# Reshaping a nanobody's interface with SdhE

The target is the FAD assembly factor SdhE from Sterolibacterium, and the binder is a 122-residue nanobody, numbered sequentially along its chain. All structures and all effects on binding described here are computational estimates, not measurements.

Target sequence: MNMNPPVLSPGRLRWHSRRALLELDLVLERFWQRQEQDGKPLDDEQAQILGELLQLEDHDLWDMLCGRQAVADPRWQALVATLAKV

Starting nanobody: QVQLQESGGGLVQAGGSLRLSCAASGRTISGFQMGWFRQAPGKEREFVAAVSSNGGSTYNADSVKGRFTISRDNAKNTVSLQMNSLKPEDTAVYYCAAQEVTYKGGPYTEYWGQGTQVTVSS

Modelled complex:
């Protein structure tokens, strides 16, 4: 059993970051713009976690970002906090 | 129900240029994020460039920044990739991709072309 899905490249992660829920799409676009300006790549753990978050339905992810829903996995806490602040 | 067909691949010398085109049929691409990916022998398919559904933003993989430019023409239902300053490491099959941005949770609907070979010789 593969406990961790393969780590997606930054470009693939950004490709999958477009969302129909506008507020969420804007958060993710701001996140990627900051990543591009900062020049620091996501490490493998951050990339894996983002890939997991991007598989959630829009409203589930948005509810975690805005605080209406608890963060389901403790490993996600730091990245969710980052996304909530962008 | 989108069919994508790439064209424009071929053999080119290092330092040269090539323009790929992707013709879409079945539906207009106005509602899709469009992109190019590539796959070299023995490697996983990697992202190259993307353009938003309204054409307002683009982004490129770091390995091709400054050299490749994606563009779309919704009136012709096409997307293009201008490739300049080509290097042997750009040798790959290039795939056009479309991703429908819809109000949904979960997986995207993605469409892929069959690919066009680009070979860059030294």
């Amino acid at each position: 059993m593969n406990m961790n899905p393969p780590v997606l490249s930054p470009g693939r992660l950004r490709w999958h970051s477009r969302r129909a829920l506008l507020e969420l799409d804007l958060v993710l676009e701001r996140f990627w713009q900051r990543q591009e300006q900062d020049g620091k790549p996501l490490d493998d753990e951050q990339a894996q976690i983002l890939g997991e978050l991007l598989q959630l339905e829009d409203h589930d992810l948005w509810d975690m970002l805005c605080g209406r829903q608890a963060v389901a996995d403790p490993r996600w806490q730091a990245l969710v906090a980052t996304l909530a602040k962008v | 129900q989108v069919q994508l067909q790439e064209s424009g691949g071929g053999l080119v010398q290092a330092g040269g240029s090539l323009r790929l085109s992707c013709a879409a049929s079945g539906r207009t691409i106005s509602g899709f994020q469009m992109g190019w990916f590539r796959q070299a022998p023995g490697k996983e398919r990697e992202f190259v460039a993307a353009v938003s559904s309204n054409g307002g933003s683009t982004y490129n993989a770091d390995s091709v920044k400054g050299r490749f430019t994606i563009s779309r023409d919704n009136a012709k239902n096409t997307v293009s990739l201008q490739m300049n300053s080509l290097k042997p490491e750009d040798t790959a099959v290039y795939y056009c991709a479309a991703q429908e941005v819809t109000y949904k949770g979960g997986p995207y609907t993605e469409y892929w072309g069959q690919g066009t070979q680009v070979t860059v010789s030294s």

The starting design sits around the target's helical Trp15. Nanobody Phe37, Ala50 and Ala97 pack against it, Gln33, Tyr59 and Gln99 hydrogen-bond to its backbone, and Glu110 also bonds to it. From CDR3, Val101 lies along the target's Arg18–Ala20 loop, Tyr103 reaches target His59, and Tyr108 meets target His16 and Arg19.

Each variant is built on the best design so far and compared with it. Its changes are carried forward only where stated.

## 1. Q33Y + Q99L

This variant is disfavored by the calculation. Both new side chains pack on target Trp15 and Arg18, but neither keeps glutamine's hydrogen bond to the Trp15 backbone. The extra packing may not repay losing both bonds.

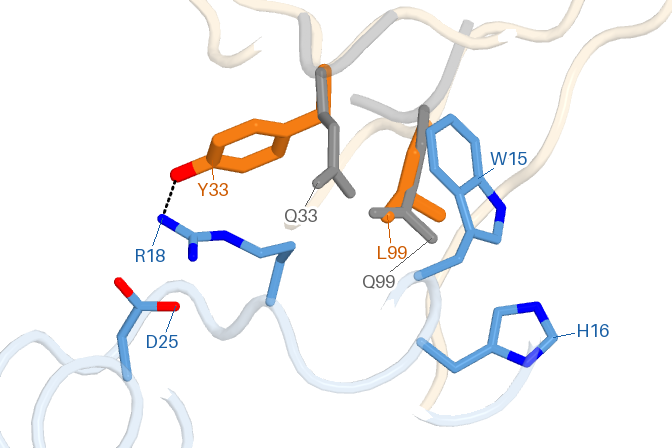
Q33Y and Q99L with target Trp15, His16 and Arg18; old side chains are gray, new ones orange and target residues blue. In every panel, a dashed line is a polar contact in that particular model; the text follows the consensus of the predictions, so the two can differ.

## 2. Y59I + T102L

The pair is predicted to bind worse. Ile59, in CDR2, still rests on target Arg14, but the bonds from binder positions 59 and 99 to the Trp15 backbone disappear. Leu102 only grazes the target, and a new salt bridge from binder Glu110 to target Arg12 apparently does not compensate.

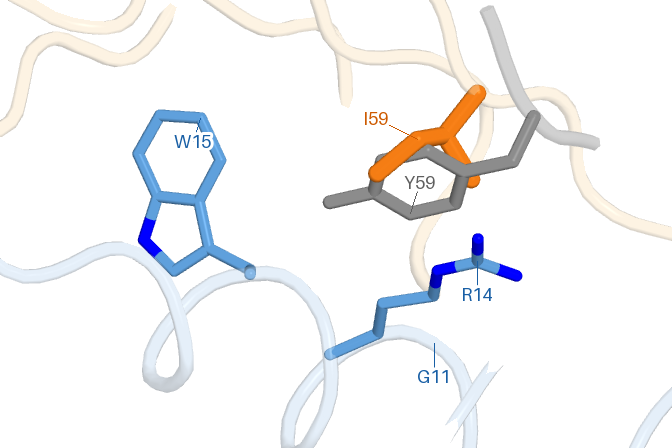
Y59I with target Gly11, Arg14 and Trp15.

## 3. A97G + G105F

The calculation sees essentially no difference. Gly97 gives up most of alanine's contact with target Trp15, while Phe105 merely brushes target Glu57, leaving its ring little to do.

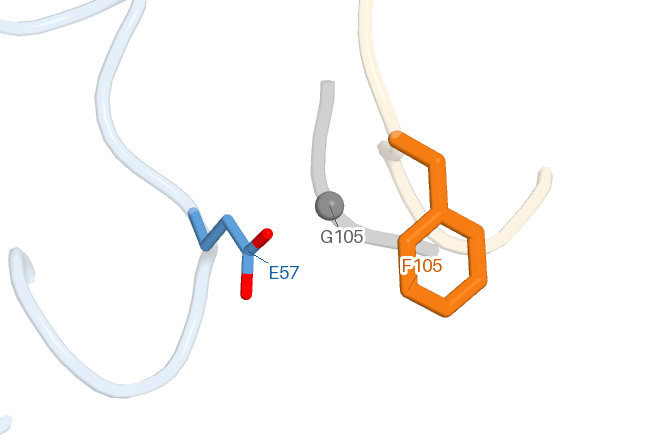
G105F with target Glu57, the old binder laid onto the new pose.

## 4. Q33L + Y103F

These changes are expected to hurt. Leu33 packs on target Trp15 and Arg18 but cannot hydrogen-bond through its side chain. Phe103 stays on target Ala20 and loses hold of His59. Either loss could be responsible.

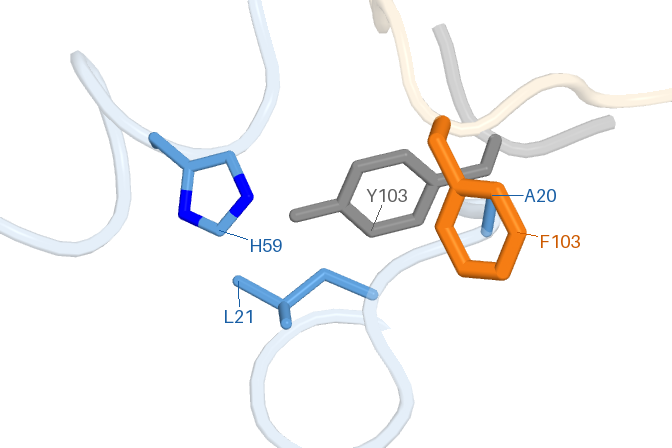
Y103F with target Ala20, Leu21 and His59.

## 5. S57T + P107Y

This pair is favored by the calculation. Thr57 lightly touches target Arg14 and Glu29, and Tyr107, like the proline it replaces, has no stable contact, so the contacts do not explain the gain. Both changes are carried forward.

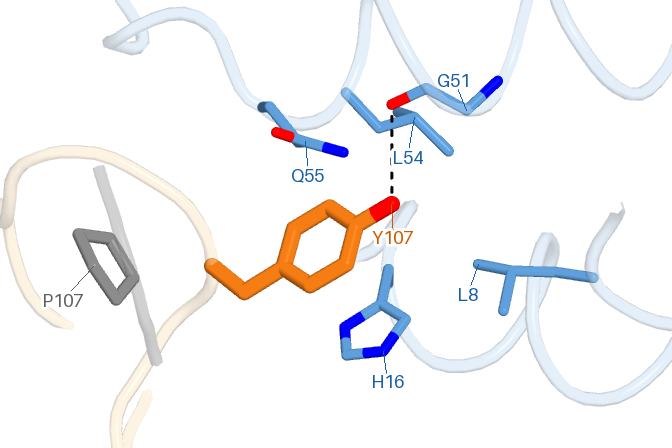
P107Y with target Leu8, His16, Gly51, Leu54 and Gln55.

## 6. S52I + Y59I

Predicted binding is much worse. Ile52 hardly reaches target Arg18. As in variant 2, isoleucine at 59 comes with the loss of bonds from binder positions 59 and 99 to the target's Trp15 backbone. The binder's Arg45 backbone also releases target Arg12.

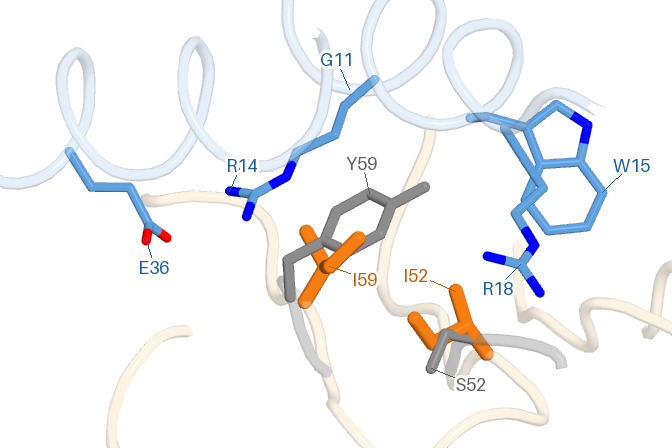
S52I and Y59I with target Arg14, Trp15 and Arg18.

## 7. Q33Y + Y59D

The calculation strongly disfavors this variant. Asp59 forms a salt bridge with target Arg14, but both changed positions lose their bonds to the Trp15 backbone. The pose also shifts, bringing binder Asp62 against the like-charged target Glu36, a probable further cost.

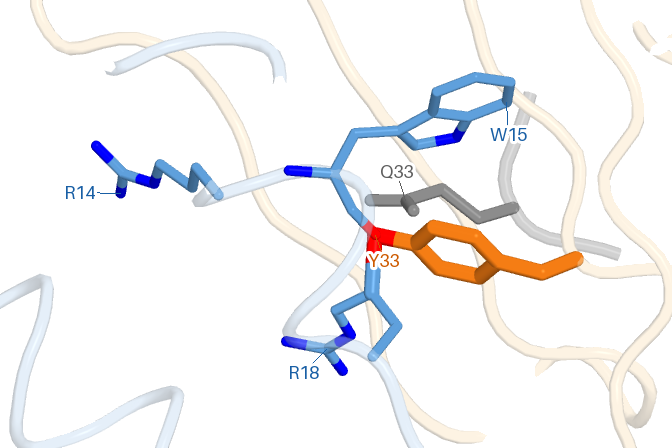
Q33Y with target Arg14, Trp15 and Arg18.

## 8. Y59F + Q99L

Together these are expected to help. Phe59 trades the tyrosine's hydrogen bond for packing on target Trp15 and keeps Arg14. Leu99, in CDR3, packs on target Trp15 and Arg18, and framework Phe47 now meets Trp15 too.

A more nonpolar pocket plausibly suits the tryptophan's indole ring. Q99L was also in variant 1, so its company matters: here binder Gln33 remains to bond to the target backbone. Both changes are kept.

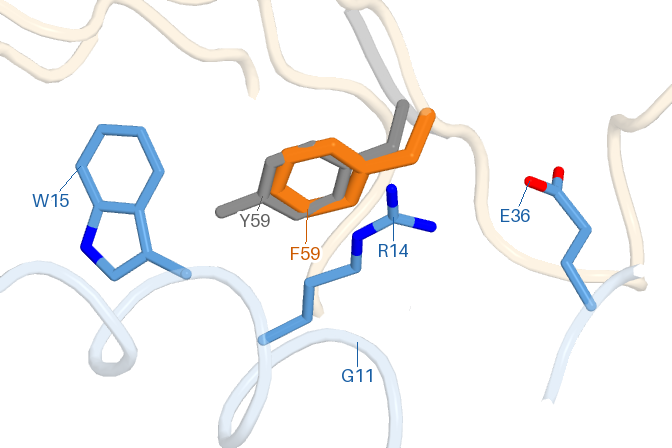
Y59F with target Gly11, Arg14 and Trp15.

## 9. Q33Y + Y108V

This combination is predicted to bind worse. Val108 leaves target His16 for Arg19 and Ala20, and the pose shifts. Binder Tyr33, Phe47 and Phe59 all lose contact with target Trp15, which suggests the pocket has opened.

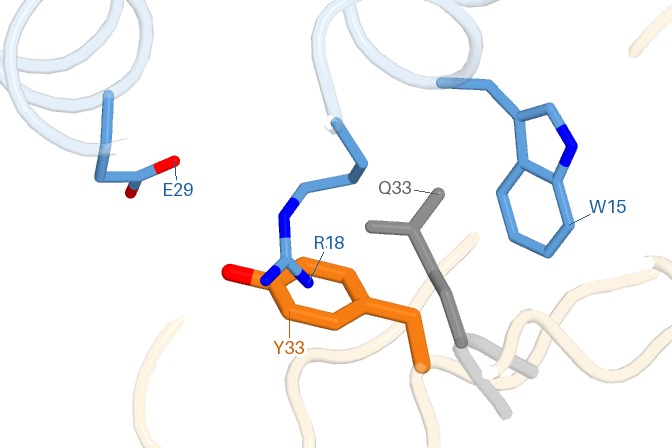
Q33Y with target Trp15, Arg18 and Glu29.

## 10. T102G + Y108L

These changes are expected to hurt considerably. Leu108 packs on target Arg18 instead of His16, and binder Val101 comes away from target Arg19 and Ala20. Gly102 still only skims the surface, though its flexibility might help unsettle the loop.

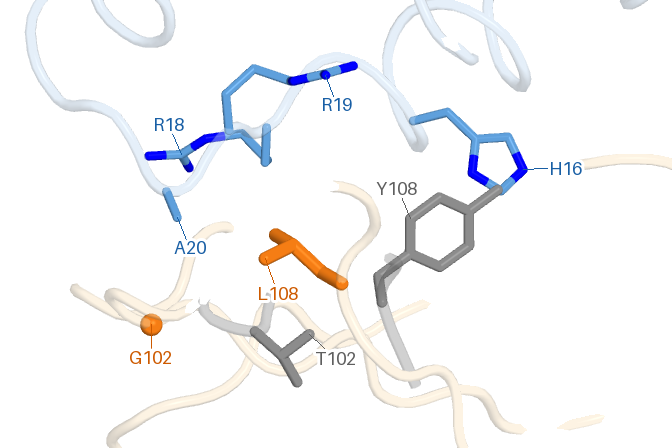
T102G and Y108L with target His16, Arg18, Arg19 and Ala20.

## 11. S52G + Y108G

The calculation favors this variant. Gly52 just brushes target Arg18, and Gly108 gives up the tyrosine's hold on target His16. The gains come elsewhere in CDR3: Tyr103 packs on target Leu21 and pairs its backbone with that of Asp58, while the Gly106 backbone bonds to target Arg19.

Glycine at 108 may let the loop settle in a way valine and leucine did not, although neither change was tried alone. This becomes the best design so far.

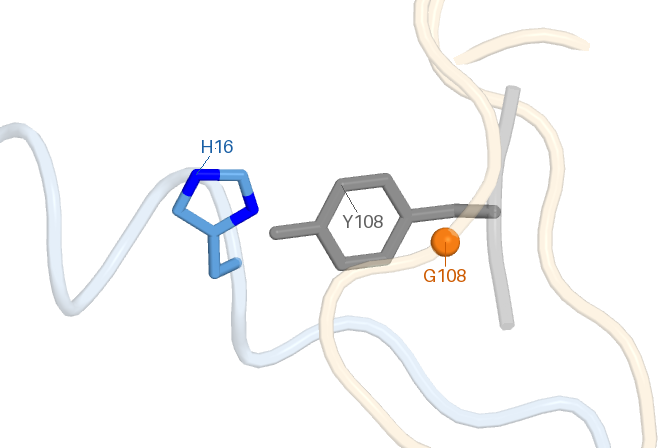
Y108G with target His16.

## 12. T57K + L99S

Binding is predicted to worsen. Lys57 makes only glancing contacts, and the small Ser99 keeps target Trp15 but no longer reaches Arg18. Farther along CDR3, Gly106 loses a hydrogen bond to target Leu56, and Tyr107 loses bonds to target His16 and Gly51.

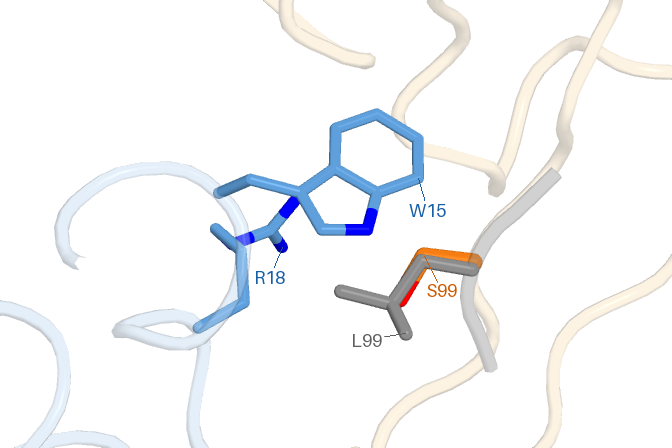
L99S with target Trp15 and Arg18.

## 13. F59E + Y103F

This pair is disfavored by the calculation. Glu59 gains a salt bridge to target Arg14 but leaves Trp15. Phe103 keeps its contacts and adds packing on target Asp58 and His59, so position 59 is the likelier cause, though binder Gly106 and Tyr107 also lose contacts.

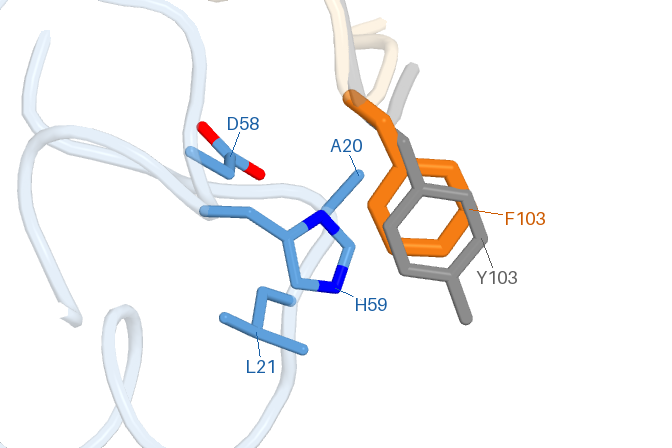
Y103F with target Ala20, Leu21, Asp58 and His59.

## 14. F59Y + Y107E

The variant is expected to bind worse. In the best design so far, Tyr107 has by now settled against target Leu8, His16, Leu54 and Gln55, with hydrogen bonds to His16, Gly51 and Gln55. Glu107 retains only packing on His16, and its charge probably suits this partly nonpolar patch poorly. Tyr59 recovers its bond to the target's Trp15 backbone but loses the packing there.

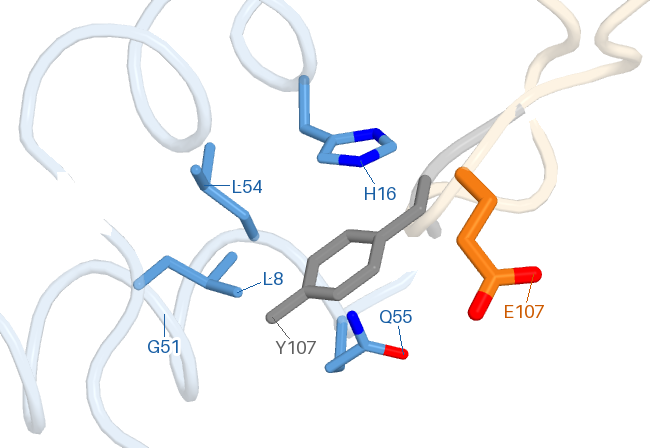
Y107E with target Leu8, His16, Gly51, Leu54 and Gln55.

## 15. G52L + Y107F

The predicted effect is about neutral. Phe107 keeps target Leu8, His16 and Gln55, but loses Leu54 and the hydrogen bonds to Gly51 and Gln55. Leu52 adds packing on target Arg18. Either the ring matters more than its hydroxyl, or the changes offset each other.

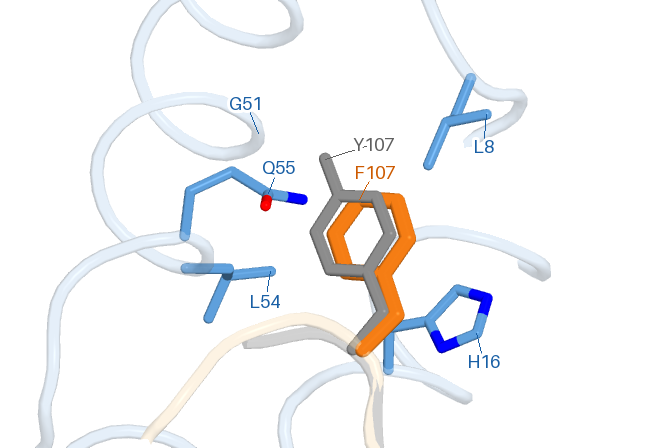
Y107F with target Leu8, His16, Gly51, Leu54 and Gln55.

## 16. F59D + E110Q

This variant is predicted to bind far worse. Asp59 pairs with target Arg14 at the expense of Trp15 packing. Neutral Gln110 still hydrogen-bonds to target Trp15, but loses the salt bridge to Arg12 and the contact with His16. The new ion pair appears a poor exchange.

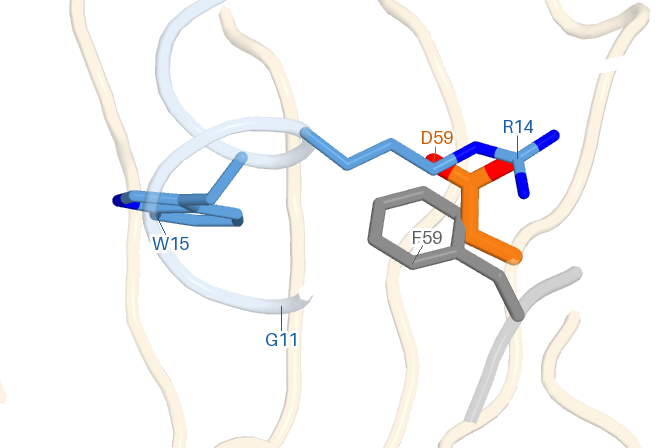
F59D with target Gly11, Arg14 and Trp15.

## 17. F59L + L99I

The calculation heavily disfavors these conservative changes. Leu59 holds only target Arg14, and binder Phe47 also leaves Trp15. Ile99, branched closer to the backbone, keeps target Trp15 but swaps Arg18 for His16. The pocket seems to need the right shapes as well as hydrophobicity.

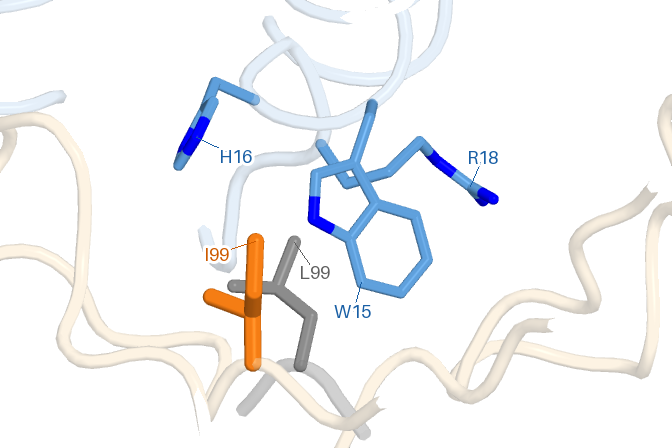
L99I with target Trp15, His16 and Arg18.

## 18. G35M + T102E

The pair is expected to hurt badly. No reliable pose emerges, so there are no new contacts to read. Binder Gly35 lay just beside target Trp15, where methionine might crowd the ring, but Glu102, near the acidic target Asp58, could also contribute.

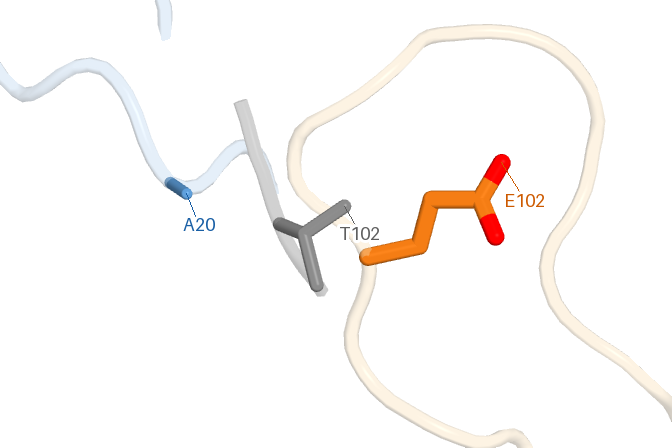
T102E with target Ala20.

## 19. F59Y + L99R

These changes are disfavored by the calculation. Both side chains add hydrogen bonds to the target backbone around Trp15, but Arg99 sits near the like-charged target Arg19. Binder positions 47 and 59 stop packing on Trp15, and the Gly106 and Tyr107 backbones lose bonds. The new polar contacts seem insufficient to cover these costs.

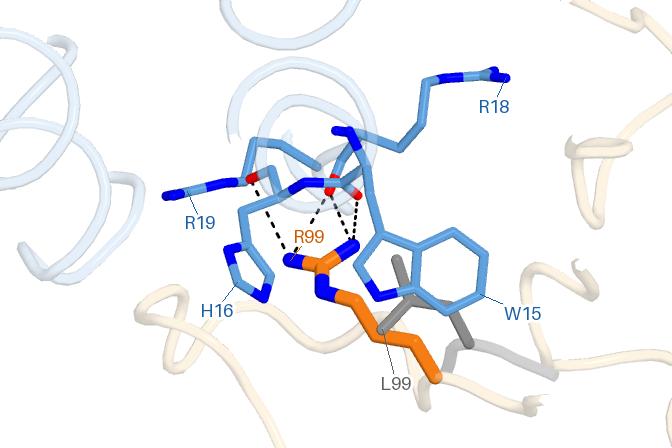
L99R with target Trp15, His16, Arg18 and Arg19.

## The final design

The best design overall is variant 11, carrying S52G + S57T + Y59F + Q99L + P107Y + Y108G. It is predicted to bind far better than the start, with a confidently modelled interface.

Final nanobody: QVQLQESGGGLVQAGGSLRLSCAASGRTISGFQMGWFRQAPGKEREFVAAVGSNGGTTFNADSVKGRFTISRDNAKNTVSLQMNSLKPEDTAVYYCAALEVTYKGGYGTEYWGQGTQVTVSS

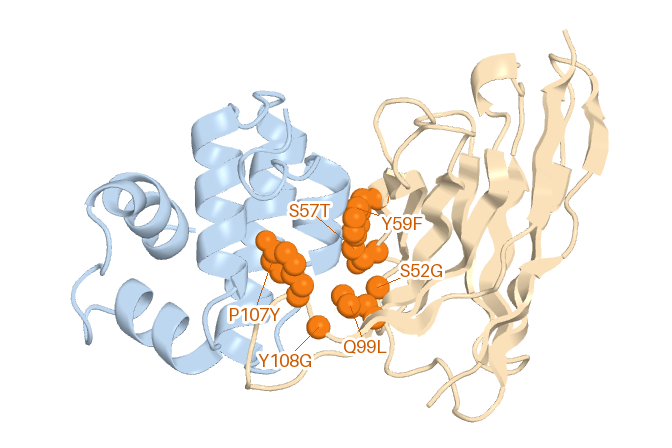
The final complex, target pale blue and binder pale orange, with side chains that differ from the start as orange spheres.

## What this target wants

Because the changes came in pairs, preferences at single positions are inferences. The predictions favor a closely fitted, largely nonpolar pocket for target Trp15, lined by binder Phe37, Phe47, Ala50, Phe59, Ala97 and Leu99. Phenylalanine at 59 and leucine at 99 are the preferred shapes. At the rim, they favor keeping Gln33 to bond to the Trp15 backbone and Glu110 to pair with target Arg12.

In CDR3, they favor Val101 on the target's Arg18–Ala20 loop, Tyr103 on Ala20 and Leu21, and an aromatic ring at 107 against target Leu8, His16 and Gln55. Glycine at 108 appears to let the loop make backbone hydrogen bonds to the target.

They disfavor acidic or aliphatic residues at 59, even when a salt bridge forms, along with tyrosine or leucine at 33, serine, isoleucine or arginine at 99, glutamate at 107, and valine or leucine at 108. Bulk at 35 is suspect.